# Substitutions in a minibinder against gamma-glutamylcyclotransferase

The target was a gamma-glutamylcyclotransferase from Oscillospiraceae.

Target sequence: MSFYIAYGSNLNLEQMALRCPGAKPAGAGALSGYRLAFRGAARGYYLTLLPKPEGSVPIGIWEVTPENLEKLEEYEGYPEFYYKTELDVSFKDSSTGESRRERALIYIMRESYGPGAPTEEYYQGCLEGFRSFGLDTAGLEEAYREVTD

Starting binder sequence: MKFEDLSPDLQRRLLDIVREFPGVSPKSRPFDYPMELFAGEFREAGVPFRPYTPEAKEFVKELMQ

The two are predicted to dock like this:
């Protein structure tokens, strides 16, 4: 098992159970220095992180299997759509309530993609995920307004 | 639910979506996009359809073949 950082639709418990059978929610935290944004191209718009020095993005942490890692790589279209990296992240363990610090995998969309609106289904799925992990939705709502107003 | 049981209008709208997305892997994020478009058409028609379920993915996958 290893740790994976989700900040979009992979926070959605039902969707993640289908994508990565056996993955387990581990907790919730935040990433400093980023903001949420919807970006993509003709085949859809999805969440990513953009640099913002004063920004903070709420996140969920998953425990994932080696098989889950292979499925995530395929799902994210690595390396052409999203790239991946590892970060040291602090989060509140959902089972114990205690703070943990772990090295975790994250996917970030390549910078060549531009802004645009997701489908309502994608956005609602992300909202469900945020709620399931107890995450504040303000940043997600702001990102959505930037591409729908 | 089966495709043949849907109204002719809904059938046509779904096939229009299928025509736009040939060759997309059902394991990839781009496959979610036609499924999301399906959900929009079902919603407009007042027919139940829950995206991101095994049943929804199978329904979309069979039409995409």
């Amino acid at each position: 098992m290893s740790f994976y950082i989700a900040y979009g639709s992979n926070l959605n418990l039902e969707q993640m159970a289908l994508r990565c059978p056996g993955a387990k929610p581990a907790g919730a935290g935040a990433l400093s220095g980023y903001r949420l944004a919807f970006r993509g191209a003709a085949r859809g718009y999805y969440l990513t992180l953009l640099p913002k020095p004063e920004g903070s993005v709420p996140i969920g942490i998953w425990e994932v299997t080696p098989e889950n890692l292979e499925k995530l790589e395929e799902y994210e279209g690595y390396p052409e759509f999203y790239y991946k990296t590892e970060l040291d992240v602090s989060f509140k363990d959902s089972s114990t309530g205690e703070s943990r610090r772990e090295r975790a995998l994250i996917y970030i969309m390549r910078e060549s993609y531009g802004p645009g609106a997701p489908t309502e289904e994608y956005y609602q799925g992300c909202l469900e995920g945020f709620r399931s992990f107890g995450l504040d939705t303000a940043g997600l709502e702001e990102a959505y307004r930037e591409v729908t107003d | 639910m089966k495709f043949e049981d849907l109204s002719p209008d809904l059938q046509r709208r779904l096939l229009d979506i299928v025509r736009e997305f040939p060759g997309v892997s059902p394991k990839s994020r781009p496959f979610d996009y036609p499924m999301e478009l399906f959900a929009g058409e079902f919603r407009e028609a007042g027919v139940p359809f829950r995206p991101y379920t095994p049943e929804a993915k199978e329904f979309v996958k069979e039409l995409m073949q």

Every structure, and every gain, loss or tie described here, was computed rather than measured.

## P51Y

With P51Y, predicted binding was far weaker, and the starting design remained the incumbent. The binder's loop proline had only grazed target E121, and the variant had no reliable pose. So marginal a contact hardly explained the loss; proline may have mattered by shaping the loop.

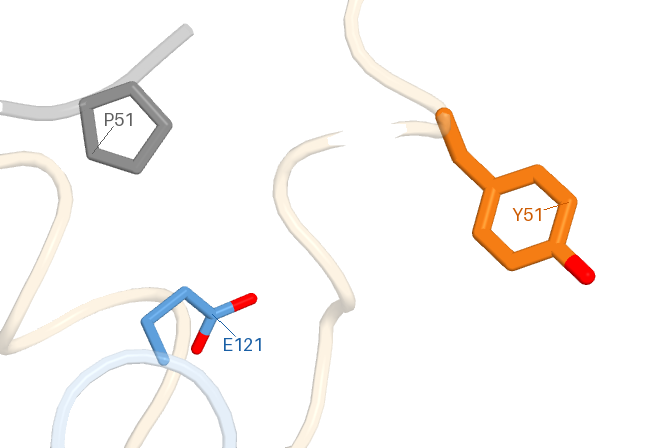
P51Y overlaid on the earlier pose near target E121, with the old side chain gray, the new one orange and target residues blue. In every panel, a dashed line is a polar contact in that particular model; the text follows the consensus of the predictions, so the two can differ.

## R29K

R29K left predicted affinity essentially unchanged and was not kept. In the binder's second helix, R29 lay against target Y46, Y75, F81 and Y82, formed a salt bridge with E76 and hydrogen-bonded to Y75 backbone to backbone. Lysine preserved all but the F81 contact and added hydrogen bonds to Y46 and Y82. Either long, positive side chain apparently suited this aromatic site with its acidic partner.

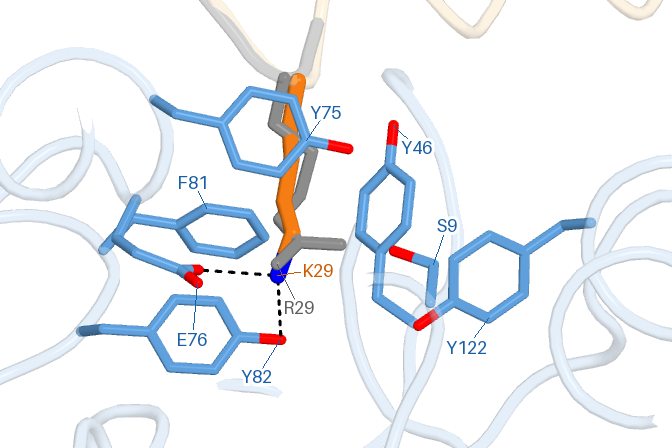
R29K among target Y46, Y75, E76, F81 and Y82.

## P30N

Predicted affinity increased with P30N, which became the incumbent. In the second helix, proline had brushed target R43 and Y46; asparagine brushed only R43. Elsewhere, binder E20 gained a backbone hydrogen bond to target R43, and the binder's own R43 gained a salt bridge with target E120. The benefit may therefore have been indirect.

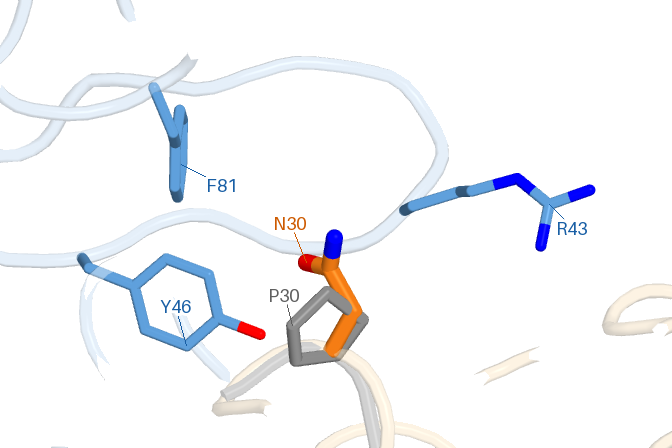
P30N with target R43, Y46 and F81.

## D32A+P54D

D32A+P54D made predicted binding much weaker and was discarded. Binder D32, in the second helix, had formed a salt bridge with target R19 and a hydrogen bond with Y75, while P54, in the third, had rested on L18. No dependable pose emerged. Removing a carboxylate from R19 or placing one beside hydrophobic L18 could each have been responsible.

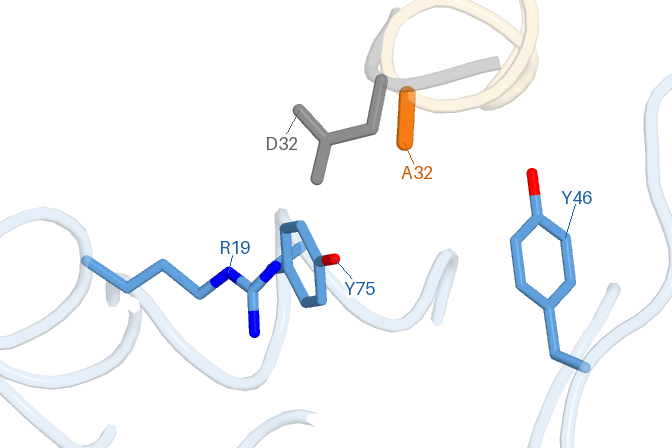
D32A superimposed on the earlier pose, with target R19, Y46 and Y75.

## R50E

Predicted binding was weaker with R50E, so the incumbent stood. The binder's loop arginine had paired with target E14, whereas glutamate made no lasting contact, and binder Y52 also lost its packing against target E121. Reversing a complementary charge was the likely cause.

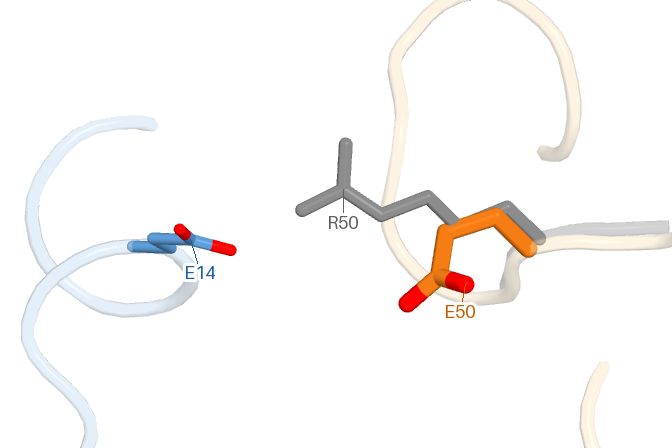
R50E and target E14.

## Y52A

Y52A sharply decreased predicted affinity and was dropped. The tyrosine, in the same binder loop, had lain against target Q15 and E121; with alanine, the complex could not be placed with confidence. A methyl group presumably could not replace the ring's broad packing surface.

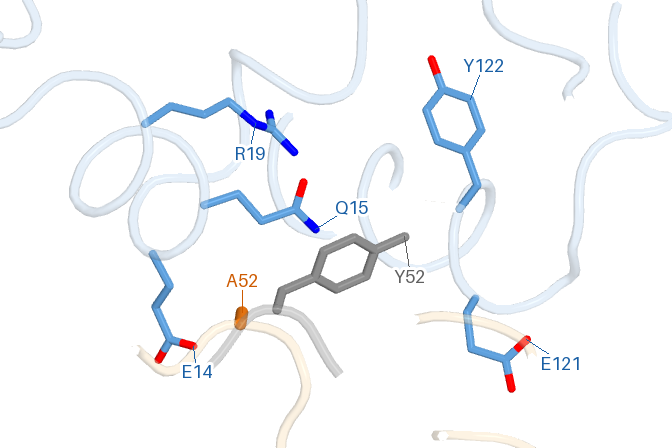
Y52A with target E14, Q15, R19, E121 and Y122.

## S25N

S25N gave stronger predicted binding and became the incumbent. The binder's loop serine had scarcely reached target E74, but asparagine hydrogen-bonded to it. The longer side chain probably brought a donor within range of this acidic residue.

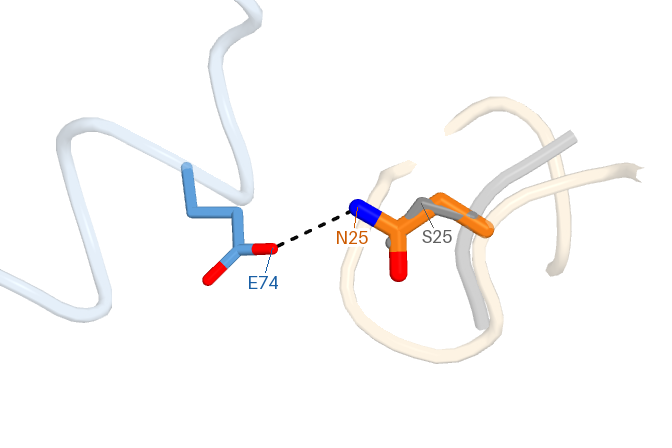
S25N beside target E74.

## R29Y+R43H

Predicted affinity fell steeply with R29Y+R43H, and the pair was rejected. Both arginines, in the binder's second helix, had formed salt bridges, R29 with target E76 and R43 with target E121. The variant had no trustworthy pose. Neutral tyrosine and mostly neutral histidine were unlikely to sustain those pairings, though their separate effects were unresolved.

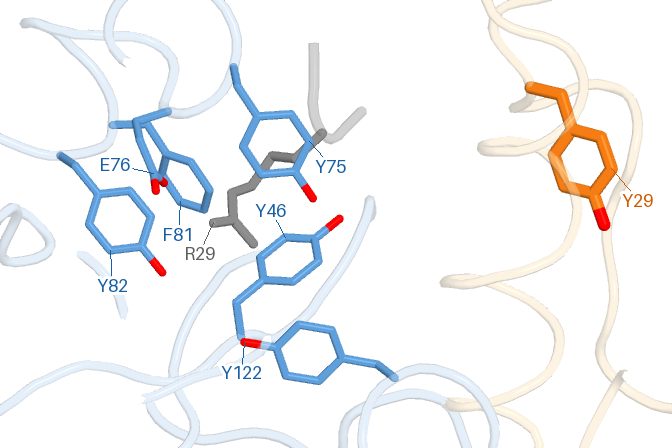
R29Y overlaid on the earlier pose, among target Y46, Y75, E76, F81 and Y82.

## R29Q

R29Q produced far weaker predicted binding and was not retained. Glutamine still contacted target Y46 and Y75, but lost F81 and Y82 and replaced the E76 salt bridge with a hydrogen bond. The binder also lost N25's bond to target E74, D32's packing on Y75 and Y52's on E121. Since lysine had been tolerated, charge and reach seemed to be what glutamine lacked.

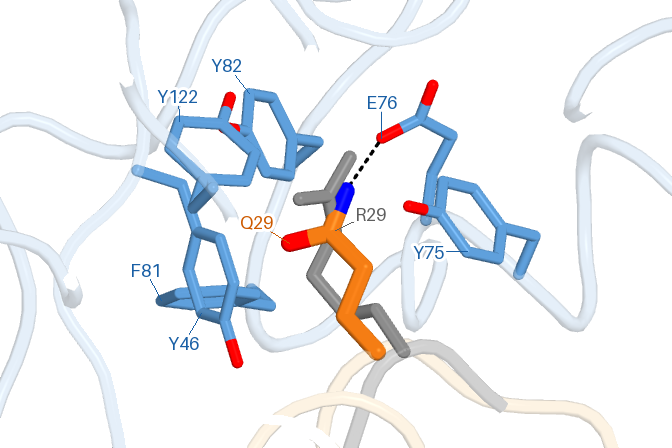
R29Q among target Y46, Y75, E76, F81 and Y82.

## A39N+Y52L

A39N+Y52L greatly decreased predicted affinity, leaving the incumbent in place. Binder A39, in the second helix, had sat against target E121, which Y52 contacted along with Q15. No convincing pose was found. Asparagine may have crowded E121, or leucine may have poorly replaced the flat ring; the pair could not distinguish these possibilities.

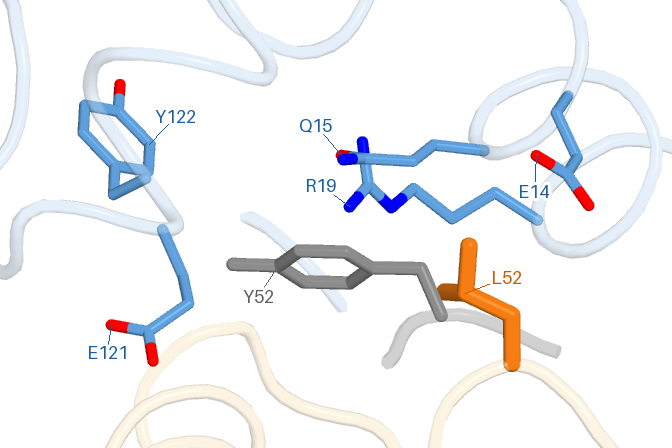
Y52L with target E14, Q15, R19, E121 and Y122.

## F21M+D32E

Predicted binding was much weaker with F21M+D32E, which was set aside. The binder's loop residue F21 had leaned on target R43, and D32 had engaged R19 and Y75. The variant's pose was uncertain. Glutamate kept the charge, so its extra length, the loss of the aromatic ring at position 21, or both may have been costly.

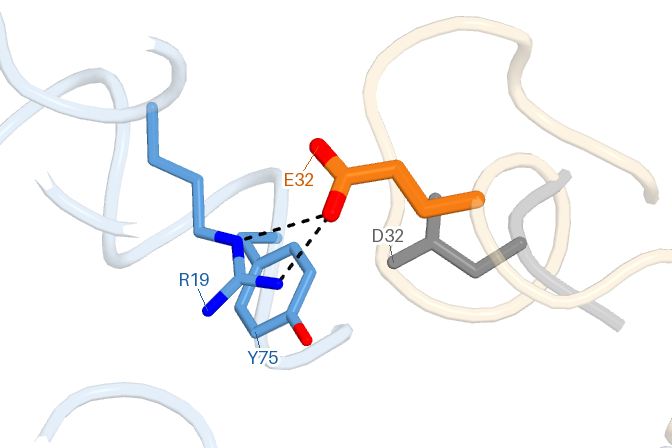
D32E with target R19 and Y75.

## K27D+F38I

With K27D+F38I, predicted affinity increased greatly, and this variant became the incumbent. The binder's loop lysine had simply rested against target E74. Aspartate kept that contact and formed a salt bridge with target K71, despite lying near the like charge of E74. Position 38, in the second helix, made no persistent target contact before or after. The new bridge offered a plausible explanation, but an indirect contribution from F38I could not be excluded.

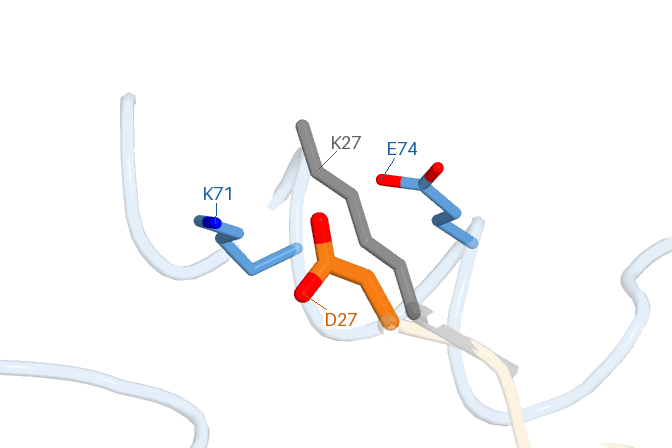
K27D with target K71 and E74.

## Y33H+P34V

Y33H+P34V had little effect on predicted binding and was not adopted. In the binder's second helix, Y33 had covered target R43, G44 and T119. Histidine retained the first two contacts, while binder E36 gained packing against target Y122, perhaps in compensation. Neither proline nor valine at position 34 consistently touched the target.

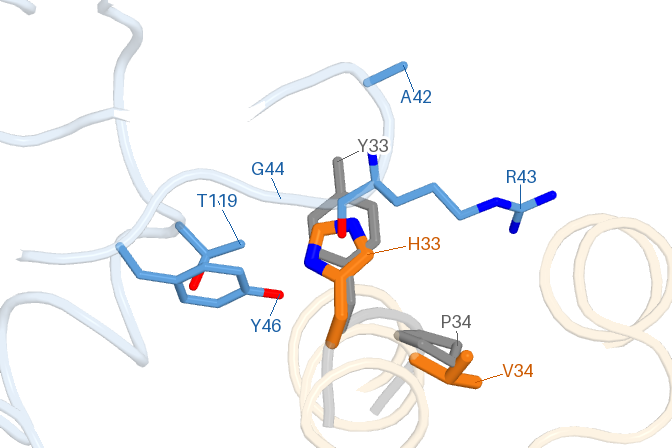
Y33H+P34V with target A42, R43, G44, Y46 and T119.

## R13K

Predicted affinity stayed about level with R13K, and the incumbent was kept. This position in the binder's first helix made no sustained target contact with either residue, and the substitution conserved its charge.

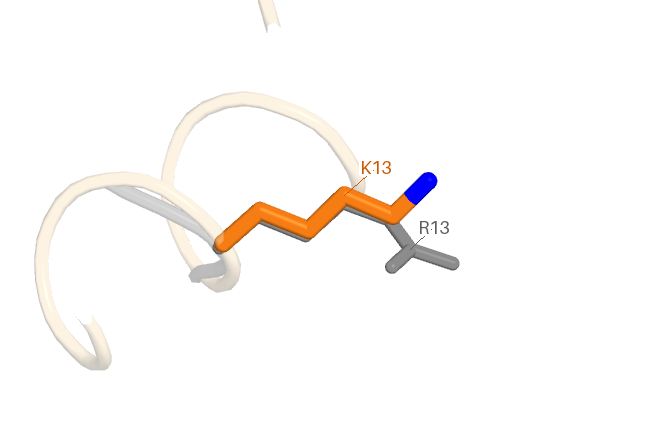
R13K, with no target residue near enough to be drawn.

## R29P

R29P made predicted binding far weaker and was rejected. Proline touched only target E74 and Y75, giving up the E76 salt bridge, the backbone bond to Y75 and the contacts with Y46, F81 and Y82. Binder N25 and D32 also lost their hydrogen bonds to target E74 and Y75, respectively, while binder D27 no longer had its like charge close to E74. Proline lacks charge, reach and a backbone NH, all of which probably mattered here.

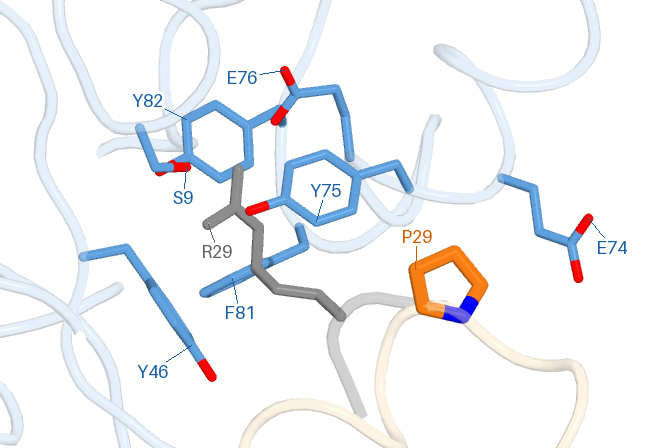
R29P among target Y46, E74, Y75, E76, F81 and Y82.

## E4K

E4K brought no appreciable change in predicted affinity and was not carried forward. Neither residue at this binder loop position held a target contact, which probably explained why the charge reversal was tolerated.

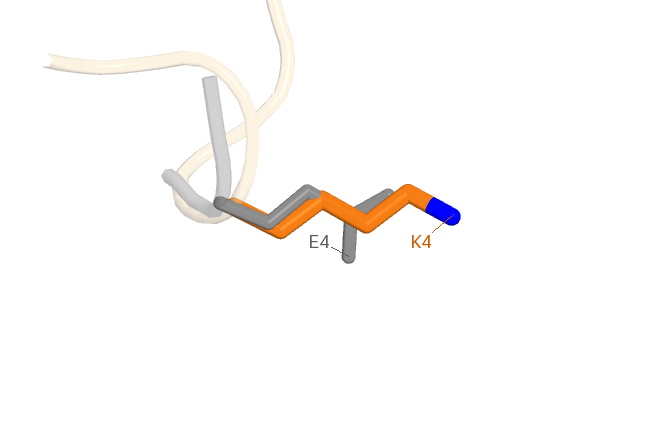
E4K, with no target residue within drawing distance.

## What the target wants from a binder

The best design carried S25N, K27D, P30N and F38I. Its interface was modelled with confidence, and its predicted binding was far stronger than the starting design's.

Final binder sequence: MKFEDLSPDLQRRLLDIVREFPGVNPDSRNFDYPMELIAGEFREAGVPFRPYTPEAKEFVKELMQ

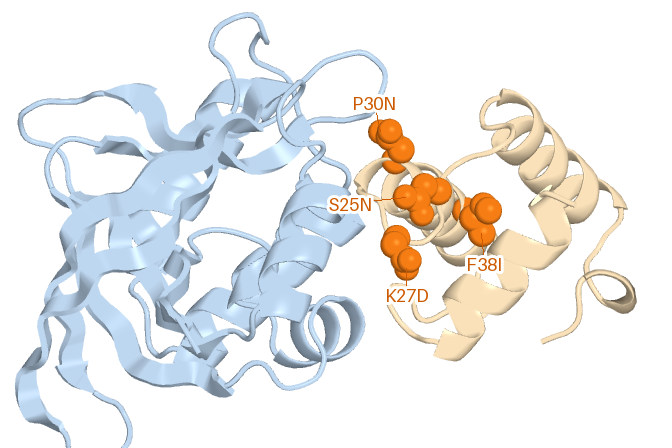
The final complex, with the target pale blue, the binder pale orange and side chains that differ from the start as orange spheres.

The predictions favored a long, positive side chain at binder position 29, arginine or lysine, reaching target E76 amid Y46, Y75 and Y82. They also favored arginine at 50 for target E14, tyrosine at 52 against Q15, asparagine at 25 for E74, and asparagine over proline at 30.

Other preferences rested on paired substitutions and were less certain: aspartate at binder position 27 for target K71, aspartate at 32 for R19 and Y75, and both alanine at 39 and arginine at 43 for E121. Binder Y33 against target R43 and G44, E36 against T119 and E121, and P54 against L18 rounded out the interface, with histidine apparently tolerated at 33.

The predictions argued against neutral residues at binder position 29, an acid at 50, truncating Y52 and replacing P51 with tyrosine. The substitutions tried at 4 and 13, which made no steady target contact, mattered little.